The starting design is an 84-residue minibinder that sets a short helix, the face of a sheet and nearby loops against a loop-rich patch on its target, a DUF2141 domain-containing protein from Pseudomonadota.

Target sequence: MIRPALLSLALAAVALPGAARAQDPLDGSCAAGSGPKLYVNVTGLKDRSGRLKLELYPGNEEDFLKDDRTIKAEGKQMRRVWAPTPAAGAVSLCIRAPSAGQWALLFTHDRDGKNKFNFWQDGAGFPSNARLGRSRPKVRQALVNVPASGGQITVRAQYLKGLGGFAPLD

Starting binder: MNLSAFHDEDDENILTIIDPDTGEYVRARIVSLGKDSDDYAIVRARAIEGDPRRVYTLRVNARSLYFGEPGVPFPAELVELSEE

The predicted pose of the binder on its target:
Amino acid sequence: MIRPALLSLALAAVALPGAARAQDPLDGSCAAGSGPKLYVNVTGLKDRSGRLKLELYPGNEEDFLKDDRTIKAEGKQMRRVWAPTPAAGAVSLCIRAPSAGQWALLFTHDRDGKNKFNFWQDGAGFPSNARLGRSRPKVRQALVNVPASGGQITVRAQYLKGLGGFAPLD
Amino acid sequence: MNLSAFHDEDDENILTIIDPDTGEYVRARIVSLGKDSDDYAIVRARAIEGDPRRVYTLRVNARSLYFGEPGVPFPAELVELSEE
Repeated sequence: MIRPALLSLALAAVALPGAARAQDPLDGSCAAGSGPKLYVNVTGLKDRSGRLKLELYPGNEEDFLKDDRTIKAEGKQMRRVWAPTPAAGAVSLCIRAPSAGQWALLFTHDRDGKNKFNFWQDGAGFPSNARLGRSRPKVRQALVNVPASGGQITVRAQYLKGLGGFAPLD
Repeated sequence: MNLSAFHDEDDENILTIIDPDTGEYVRARIVSLGKDSDDYAIVRARAIEGDPRRVYTLRVNARSLYFGEPGVPFPAELVELSEE
């Protein structure tokens, strides 16, 4: 009786977990996969609604904020991870880079869960922590060097503040 | 009515608008900004030159409003031209 149960468990384990993970080349989850981990502490959230997102782009101006389908079609690599916004407490996210080196990080607070940046309500953040204002984000604001052993950074969320554009709330 | 607007080279709060009545360029200062939809904003801009009571109410794409390059025209829908 114990031997038949072991065979059934082995078959179930082989069929499900590996296949699901192999199908998402944009998946930056730290739970599985390879590549160095980047831990991102997020401060200054406006509220605890919606979901949080991290994205890693190639670390150059041409590719920063480029459409993910275009990046993929050009044979380049990008990563994305989602997390529910914690109801309380410290916010720490993790994303795997494709490899060690220079990447461009974007943090997004998707407050309505629609997975489309809403200028009126959503938050954004970059490793530089420089005030974005009304300027188009430039790659130098987003650059992060990811060591082979992994790394850690802090990102301060920014939100639209009237005519002045995006800034930390305080 | 659709017209062209573009950001001022030196002051992010100024738009240049082609006045629909005269066909001339008018500089106007943004005095209010609000949401129209996820993709569009309503902007009220007061004429700097000429009659300072002229206020252009424009519906514009939010990306053009926040991230547009100075001097590069973008479409704007004139919702109202008023005297205030």

All structures and binding changes come from a computer model's reading of each interface, not from measurement. Residues belong to the binder unless marked as the target's.

On the helix, Tyr66 and Phe67 lie against target Phe119 and the target loop from Arg134 to Pro137. Leu33, Lys35 and Ala41 gather around target Trp120. Asp38 hydrogen-bonds to target Asn118, Asp39 forms a salt bridge with target Lys116, and Glu12 meets target Arg134. This design is the initial running best.

The first mutant swaps Lys35 to Pro, Arg63 to Ser and Leu65 to Met. Lys35 rests on target Trp120, Arg63 sits near the like-charged target Arg136, and Leu65 grazes target Arg134. Against the target, it is predicted to perform on par with the running best. Pro35 keeps its neighbour, Ser63 skims target Phe117, and Met65 reaches a hydrophobic cluster including target Phe117, Phe126 and Phe166. Packing lost at Leu33 and Tyr66 may offset that gain.

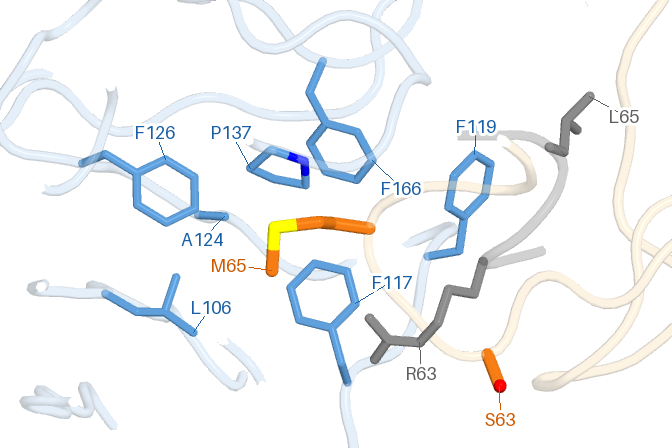
Leu65 to Met and Arg63 to Ser near target Phe117, Phe126 and Phe166, with the old binder overlaid on the new pose (old side chains gray, new orange, target blue). The close-ups each come from a single predicted structure, whose polar contacts are dashed; some don't hold up in repeat predictions, and the text doesn't count them.

The next mutant swaps only Arg63 to Asn, removing the positive charge beside target Arg136. The computed binding verdict is steady. Asn63 finds no lasting partner, and the result suggests that repulsion between the arginines costs little.

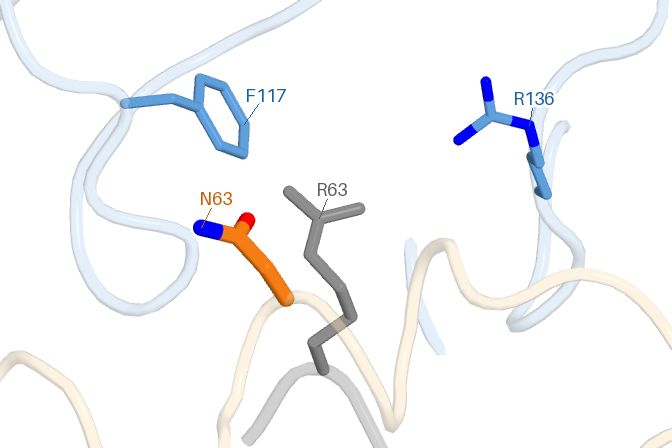
Arg63 to Asn, with target Phe117 and Arg136.

Leu65 to Ser places a small polar group where the helix grazes target Arg134. The swap decreases predicted affinity. The binder cannot be placed reliably, so contacts offer no explanation, though leucine may support the helix or supply useful hydrophobic surface.

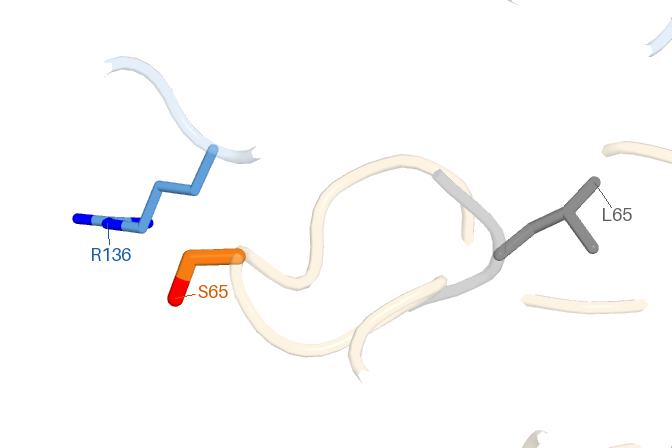
Leu65 to Ser near target Arg136, overlaid on the earlier pose.

Phe67 to Tyr adds a hydroxyl to the ring lying against target Phe119, Ser135, Arg136 and Pro137. Modelled affinity turns out essentially unchanged. Tyr67 keeps these contacts except target Ser135, suggesting that the shared ring does the work.

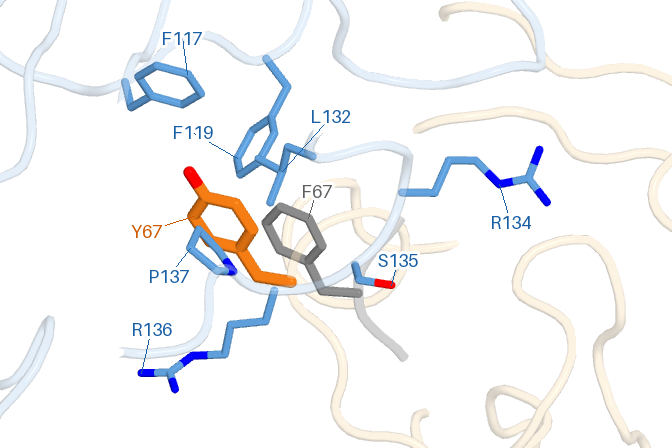
Phe67 to Tyr, with target Phe119, Ser135, Arg136 and Pro137.

Lys35 to Pro, now alone, alters a strand position resting on target Trp120. This mutant is expected to bind about as well as the running best. Pro35 still meets the tryptophan, so the contact probably depends on nonpolar carbons more than on charge.

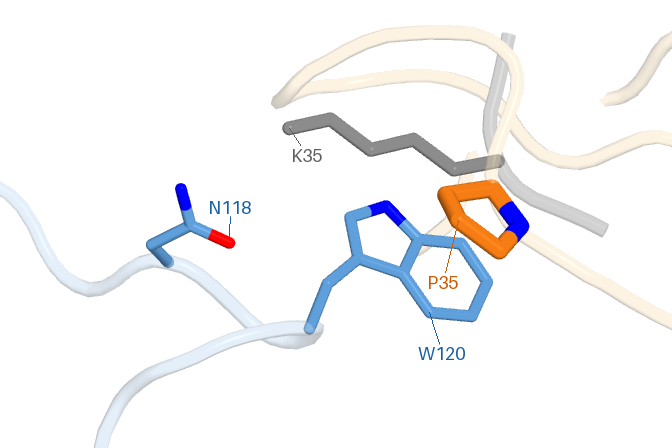
Lys35 to Pro beside target Asn118 and Trp120.

Ile30 to Leu, Val31 to Phe and Arg63 to Asn come together. On the strand, Ile30 brushes target Leu163 and Val31 has no stable contact, while Arg63 lies near target Arg136. The predicted verdict is improved binding, and all three swaps enter the running best. Leu30 settles against target Leu163, which Phe31 skims, Asn63 meets target Phe119, and Leu33 gains target Gly162. Since Asn63 alone is neutral, snugger strand packing is a plausible cause, although neither strand swap is isolated.

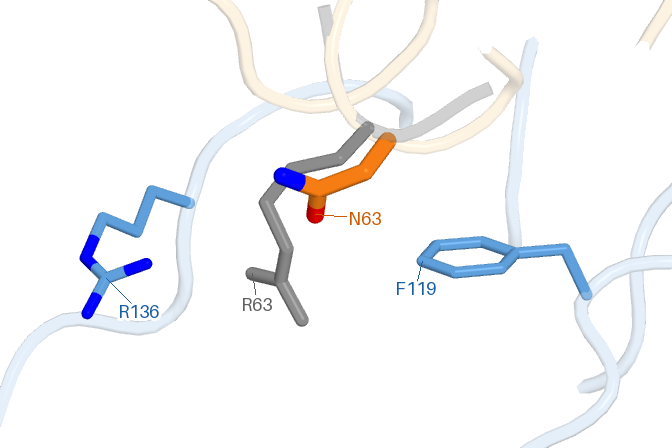
Arg63 to Asn, with target Phe119 and Arg136.

Gly34 to Val and Leu65 to Asp replace residues in light contact with target Trp120 and Arg134, respectively. The pair sharply decreases predicted affinity, and no dependable pose emerges. As with serine, a polar residue at position 65 may be unwelcome, but the valine could contribute too.

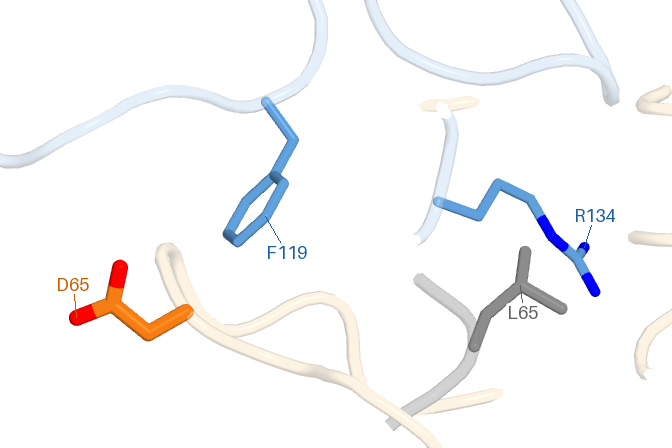
Leu65 to Asp near target Phe119 and Arg134, overlaid on the earlier pose.

Ser32 to Met lengthens a strand residue at the fringe of target Leu163. Computed affinity turns out about the same. Methionine makes equally slight contact, so its extra hydrophobic surface apparently goes unused.

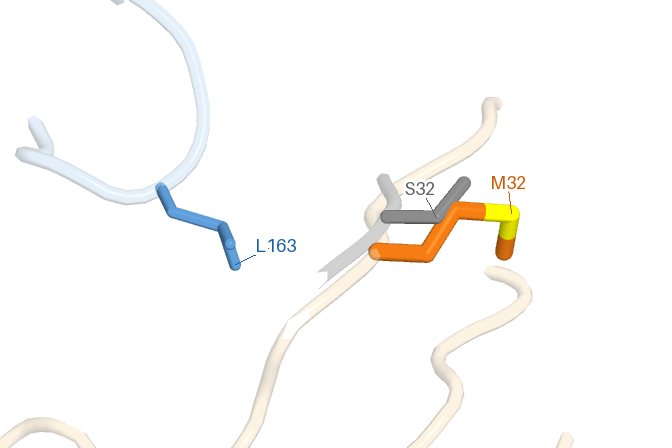
Ser32 to Met beside target Leu163.

Glu69 to Lys reverses the charge of a loop residue with no steady target partner. The mutant is predicted to perform level with the running best. Lys69 leans on target Arg136, but the like charges, and Phe67's loss of contact with target Phe119, may cancel any benefit.

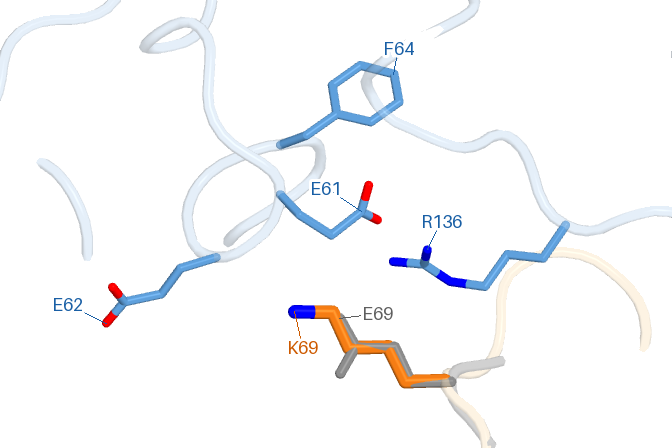
Glu69 to Lys near target Glu61, Glu62 and Arg136, with the old binder overlaid on the new pose.

Glu12 to Asp shortens the loop residue that lies against target Arg134 and bonds to it through the backbone, while Asn63 to Phe enlarges a neighbour of target Phe119. The modelled verdict is steady binding. Asp12 preserves its interactions, and Phe63 only brushes target Arg136. Position 63 seems to tolerate very different side chains.

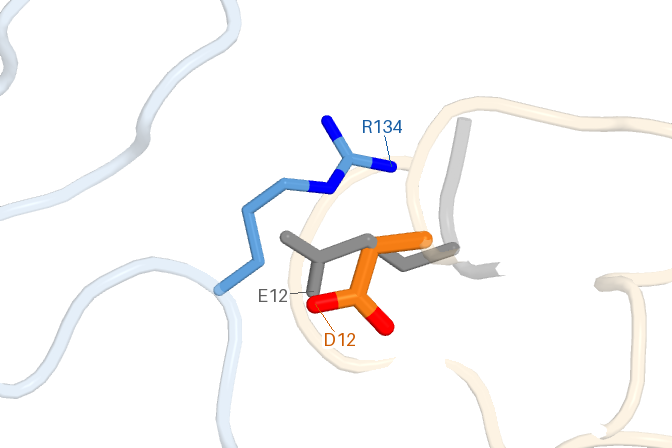
Glu12 to Asp beside target Arg134.

Another mutant combines Asn13 to His, Phe31 to Ile and Asp38 to Lys. Asn13 skims target Arg134 and Leu163, Phe31 skims the same leucine, and Asp38 hydrogen-bonds to target Asn118 and, through its backbone, target Trp120. Together the swaps decrease expected affinity, leaving the pose uncertain. A lysine at 38 could lose the bond to target Asn118 and repel target Lys116, but its effect is not separated from the others.

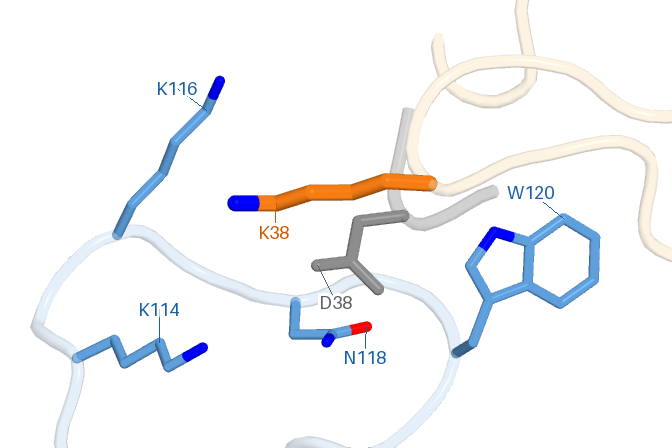
Asp38 to Lys, with target Lys114, Lys116, Asn118 and Trp120.

Leu33 to Phe, Tyr66 to His and Phe67 to Met alter the centre of the interface. Leu33 touches target Trp120, Gly162 and Leu163; Tyr66 touches target Phe119, Arg134 and Leu160; and Phe67 spans target Phe119 and Ser135 to Pro137. Predicted affinity turns out far lower. Without a trustworthy pose, disrupted hydrophobic fit is only an inference, and no single swap can be blamed.

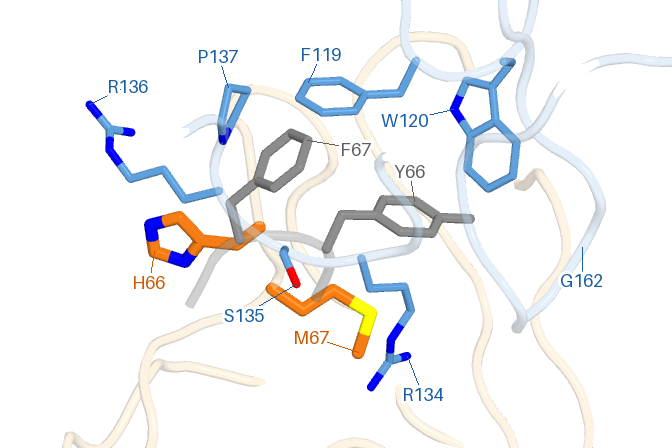
Tyr66 to His and Phe67 to Met near target Phe119, Arg134 and Pro137, overlaid on the earlier pose.

Tyr40 to Phe removes the hydroxyl from a strand residue that just reaches target Trp120. The mutant is computed to perform on par with the running best. Phe40 stays equally peripheral, so the hydroxyl appears dispensable.

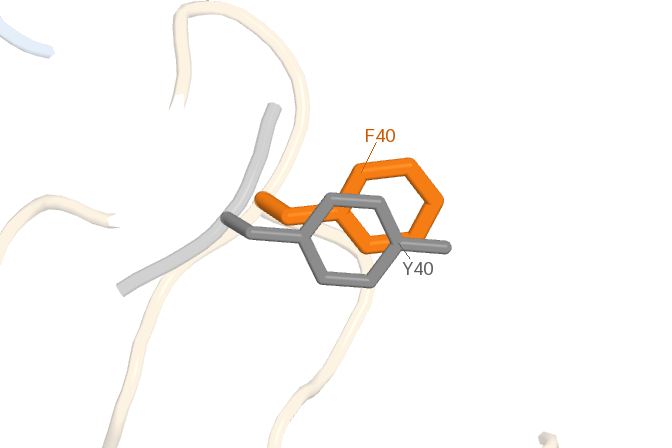
Tyr40 to Phe, with no target residue close enough to draw.

Tyr66 to Leu puts a branched aliphatic side chain where the ring meets target Phe119, Arg134 and Leu160. The predicted verdict is greatly improved binding, and Leu66 joins the running best. It retains target Phe119 and Leu160, while the backbones of Leu65 and Leu66 now hydrogen-bond to target Arg134. The smaller residue probably lets the helix seat more closely while still filling the hydrophobic site.

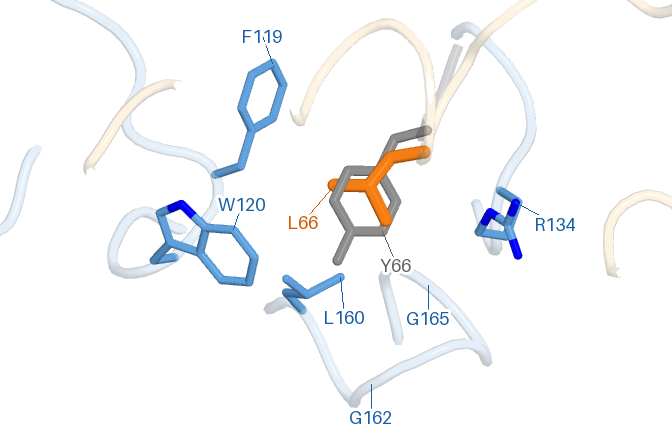
Tyr66 to Leu among target Phe119, Trp120, Arg134 and Leu160.

Leu66 to Ala trims that side chain, which lies against target Phe119 and Leu160, to a methyl group. The swap greatly decreases modelled affinity. Ala66 keeps target Phe119 but loses target Leu160 and the backbone bond to target Arg134, and some packing at Leu30, Leu33 and Asn63 also goes. Leucine's advantage thus seems to lie in its fit, with alanine too small for the site.

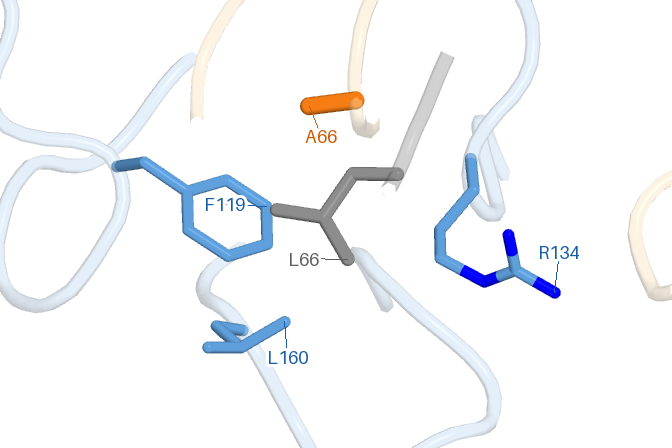
Leu66 to Ala, with target Phe119, Arg134 and Leu160.

Glu12 to Asp returns alongside Gly34 to Glu. Glu12 lies against target Arg134, and Gly34 grazes target Trp120. Expected affinity turns out lower. Asp12 keeps its backbone bond but no longer packs against the arginine, Leu66 loses its own bond there, and Glu34 remains marginal. A looser hold on this target loop may be responsible, although Asp12 is tolerated in an earlier background.

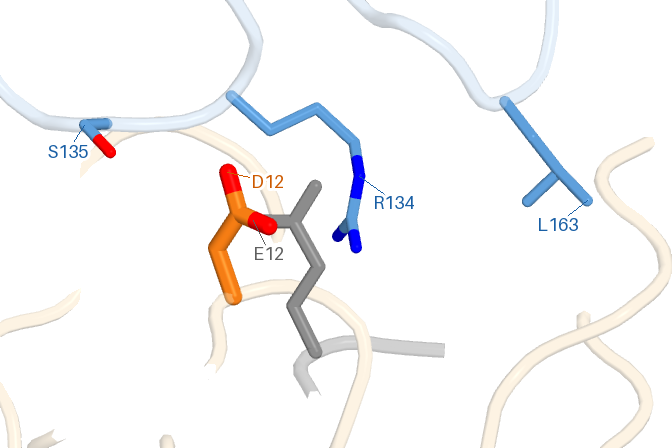
Glu12 to Asp, with target Arg134, Ser135 and Leu163.

Gly34 to Glu, at the edge of target Trp120, is next paired with Ala62 to Asn, a helix position resting on target Phe119. This mutant is predicted to perform far worse than the running best. Asn62 keeps that contact and the helix gains others, but Leu30 loses target Leu163, Leu33 loses target Gly162, and Asp38 loses its backbone bond to target Trp120. A larger, polar residue against the ring may shift the binder, though the swap is not tested alone.

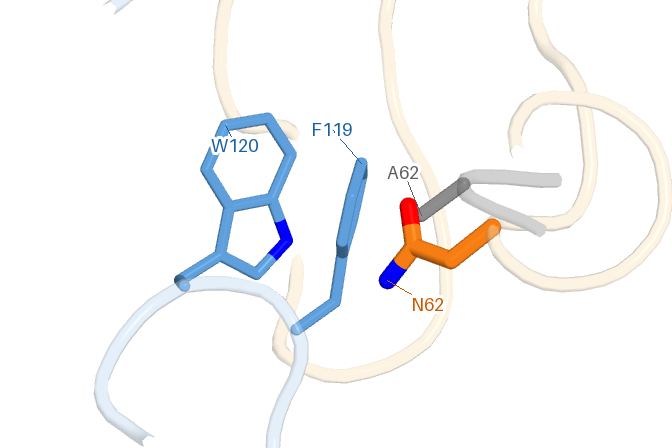
Ala62 to Asn beside target Phe119 and Trp120.

Gly34 to Glu, again beside target Trp120, is then paired with Asn61 to Lys, on a strand where Asn61 has no persistent target contact. The computed verdict is improved binding, and both swaps are kept. Glu34 only skims the tryptophan, and Lys61 finds no partner. Elsewhere, Glu12 gains hydrogen bonds to target Ser135 and the backbone of target Arg134, and Leu33 gains target Phe119, while some packing at Leu30, Leu33 and Asn63 disappears. The swapped residues' own contacts do not explain the gain, and the mixed outcomes with Glu34 suggest that its companion swap matters.

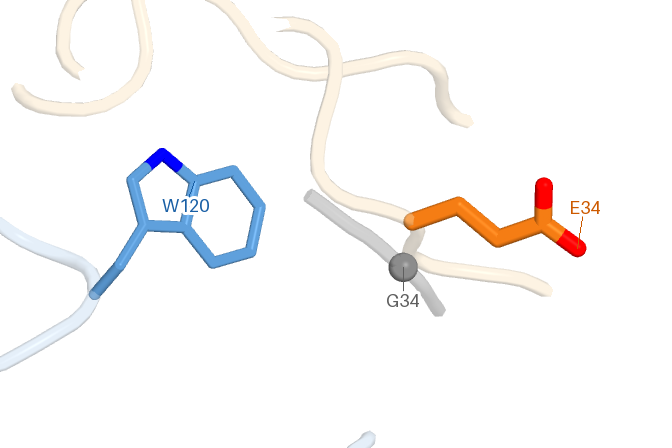
Gly34 to Glu beside target Trp120.

This mutant is the overall best, with a confidently modelled interface and predicted binding far better than the start. It carries Ile30 to Leu, Val31 to Phe, Gly34 to Glu, Asn61 to Lys, Arg63 to Asn and Tyr66 to Leu.

Final binder: MNLSAFHDEDDENILTIIDPDTGEYVRARLFSLEKDSDDYAIVRARAIEGDPRRVYTLRVKANSLLFGEPGVPFPAELVELSEE

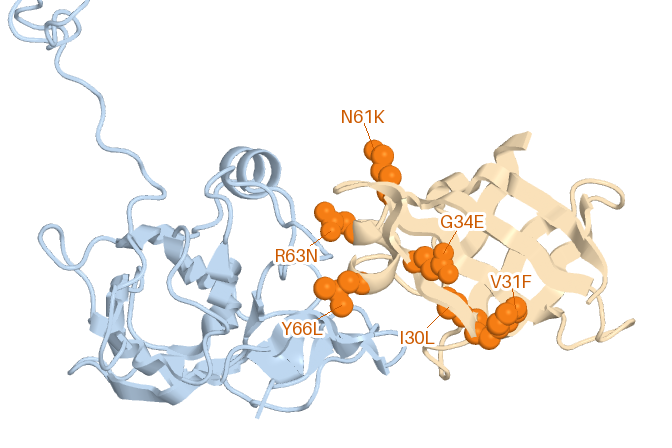
The whole final complex, with the target pale blue, the binder pale orange and side chains that differ from the start as orange spheres.

The predictions favor a binder that covers target Phe117, Phe119 and Trp120 with well-fitted hydrophobic side chains and brings its backbone against the target loop from Arg134 to Pro137. The clearest preference is for leucine at 66, over both tyrosine and alanine. In the final complex it touches target Phe117, Phe119, Leu132, Arg134 and Phe166, and pairs backbone to backbone with target Arg136. Around it, the favored helix has a hydrophobic residue at 65 (Leu or Met), an aromatic ring at 67 (Phe or Tyr) and probably a small nonpolar residue at 62. On the sheet, Leu33 and Ala41 cover target Trp120, along with either Lys or Pro at 35.

Polar contacts line the rim. The favored design holds Glu12 against target Arg131, Arg134 and Ser135, Asp38 against target Asn118, and Asp39 against target Lys116, acidic residues that suit this positively charged border. Positions 32, 40, 63 and 69 tolerate the swaps tried. The predictions argue directly against serine at 65 and alanine at 66. With less certainty, because the evidence comes from combined swaps, they also discourage aspartate at 65, a larger polar residue at 62, a positive charge at 38, and reshaping positions 33, 66 and 67 at once.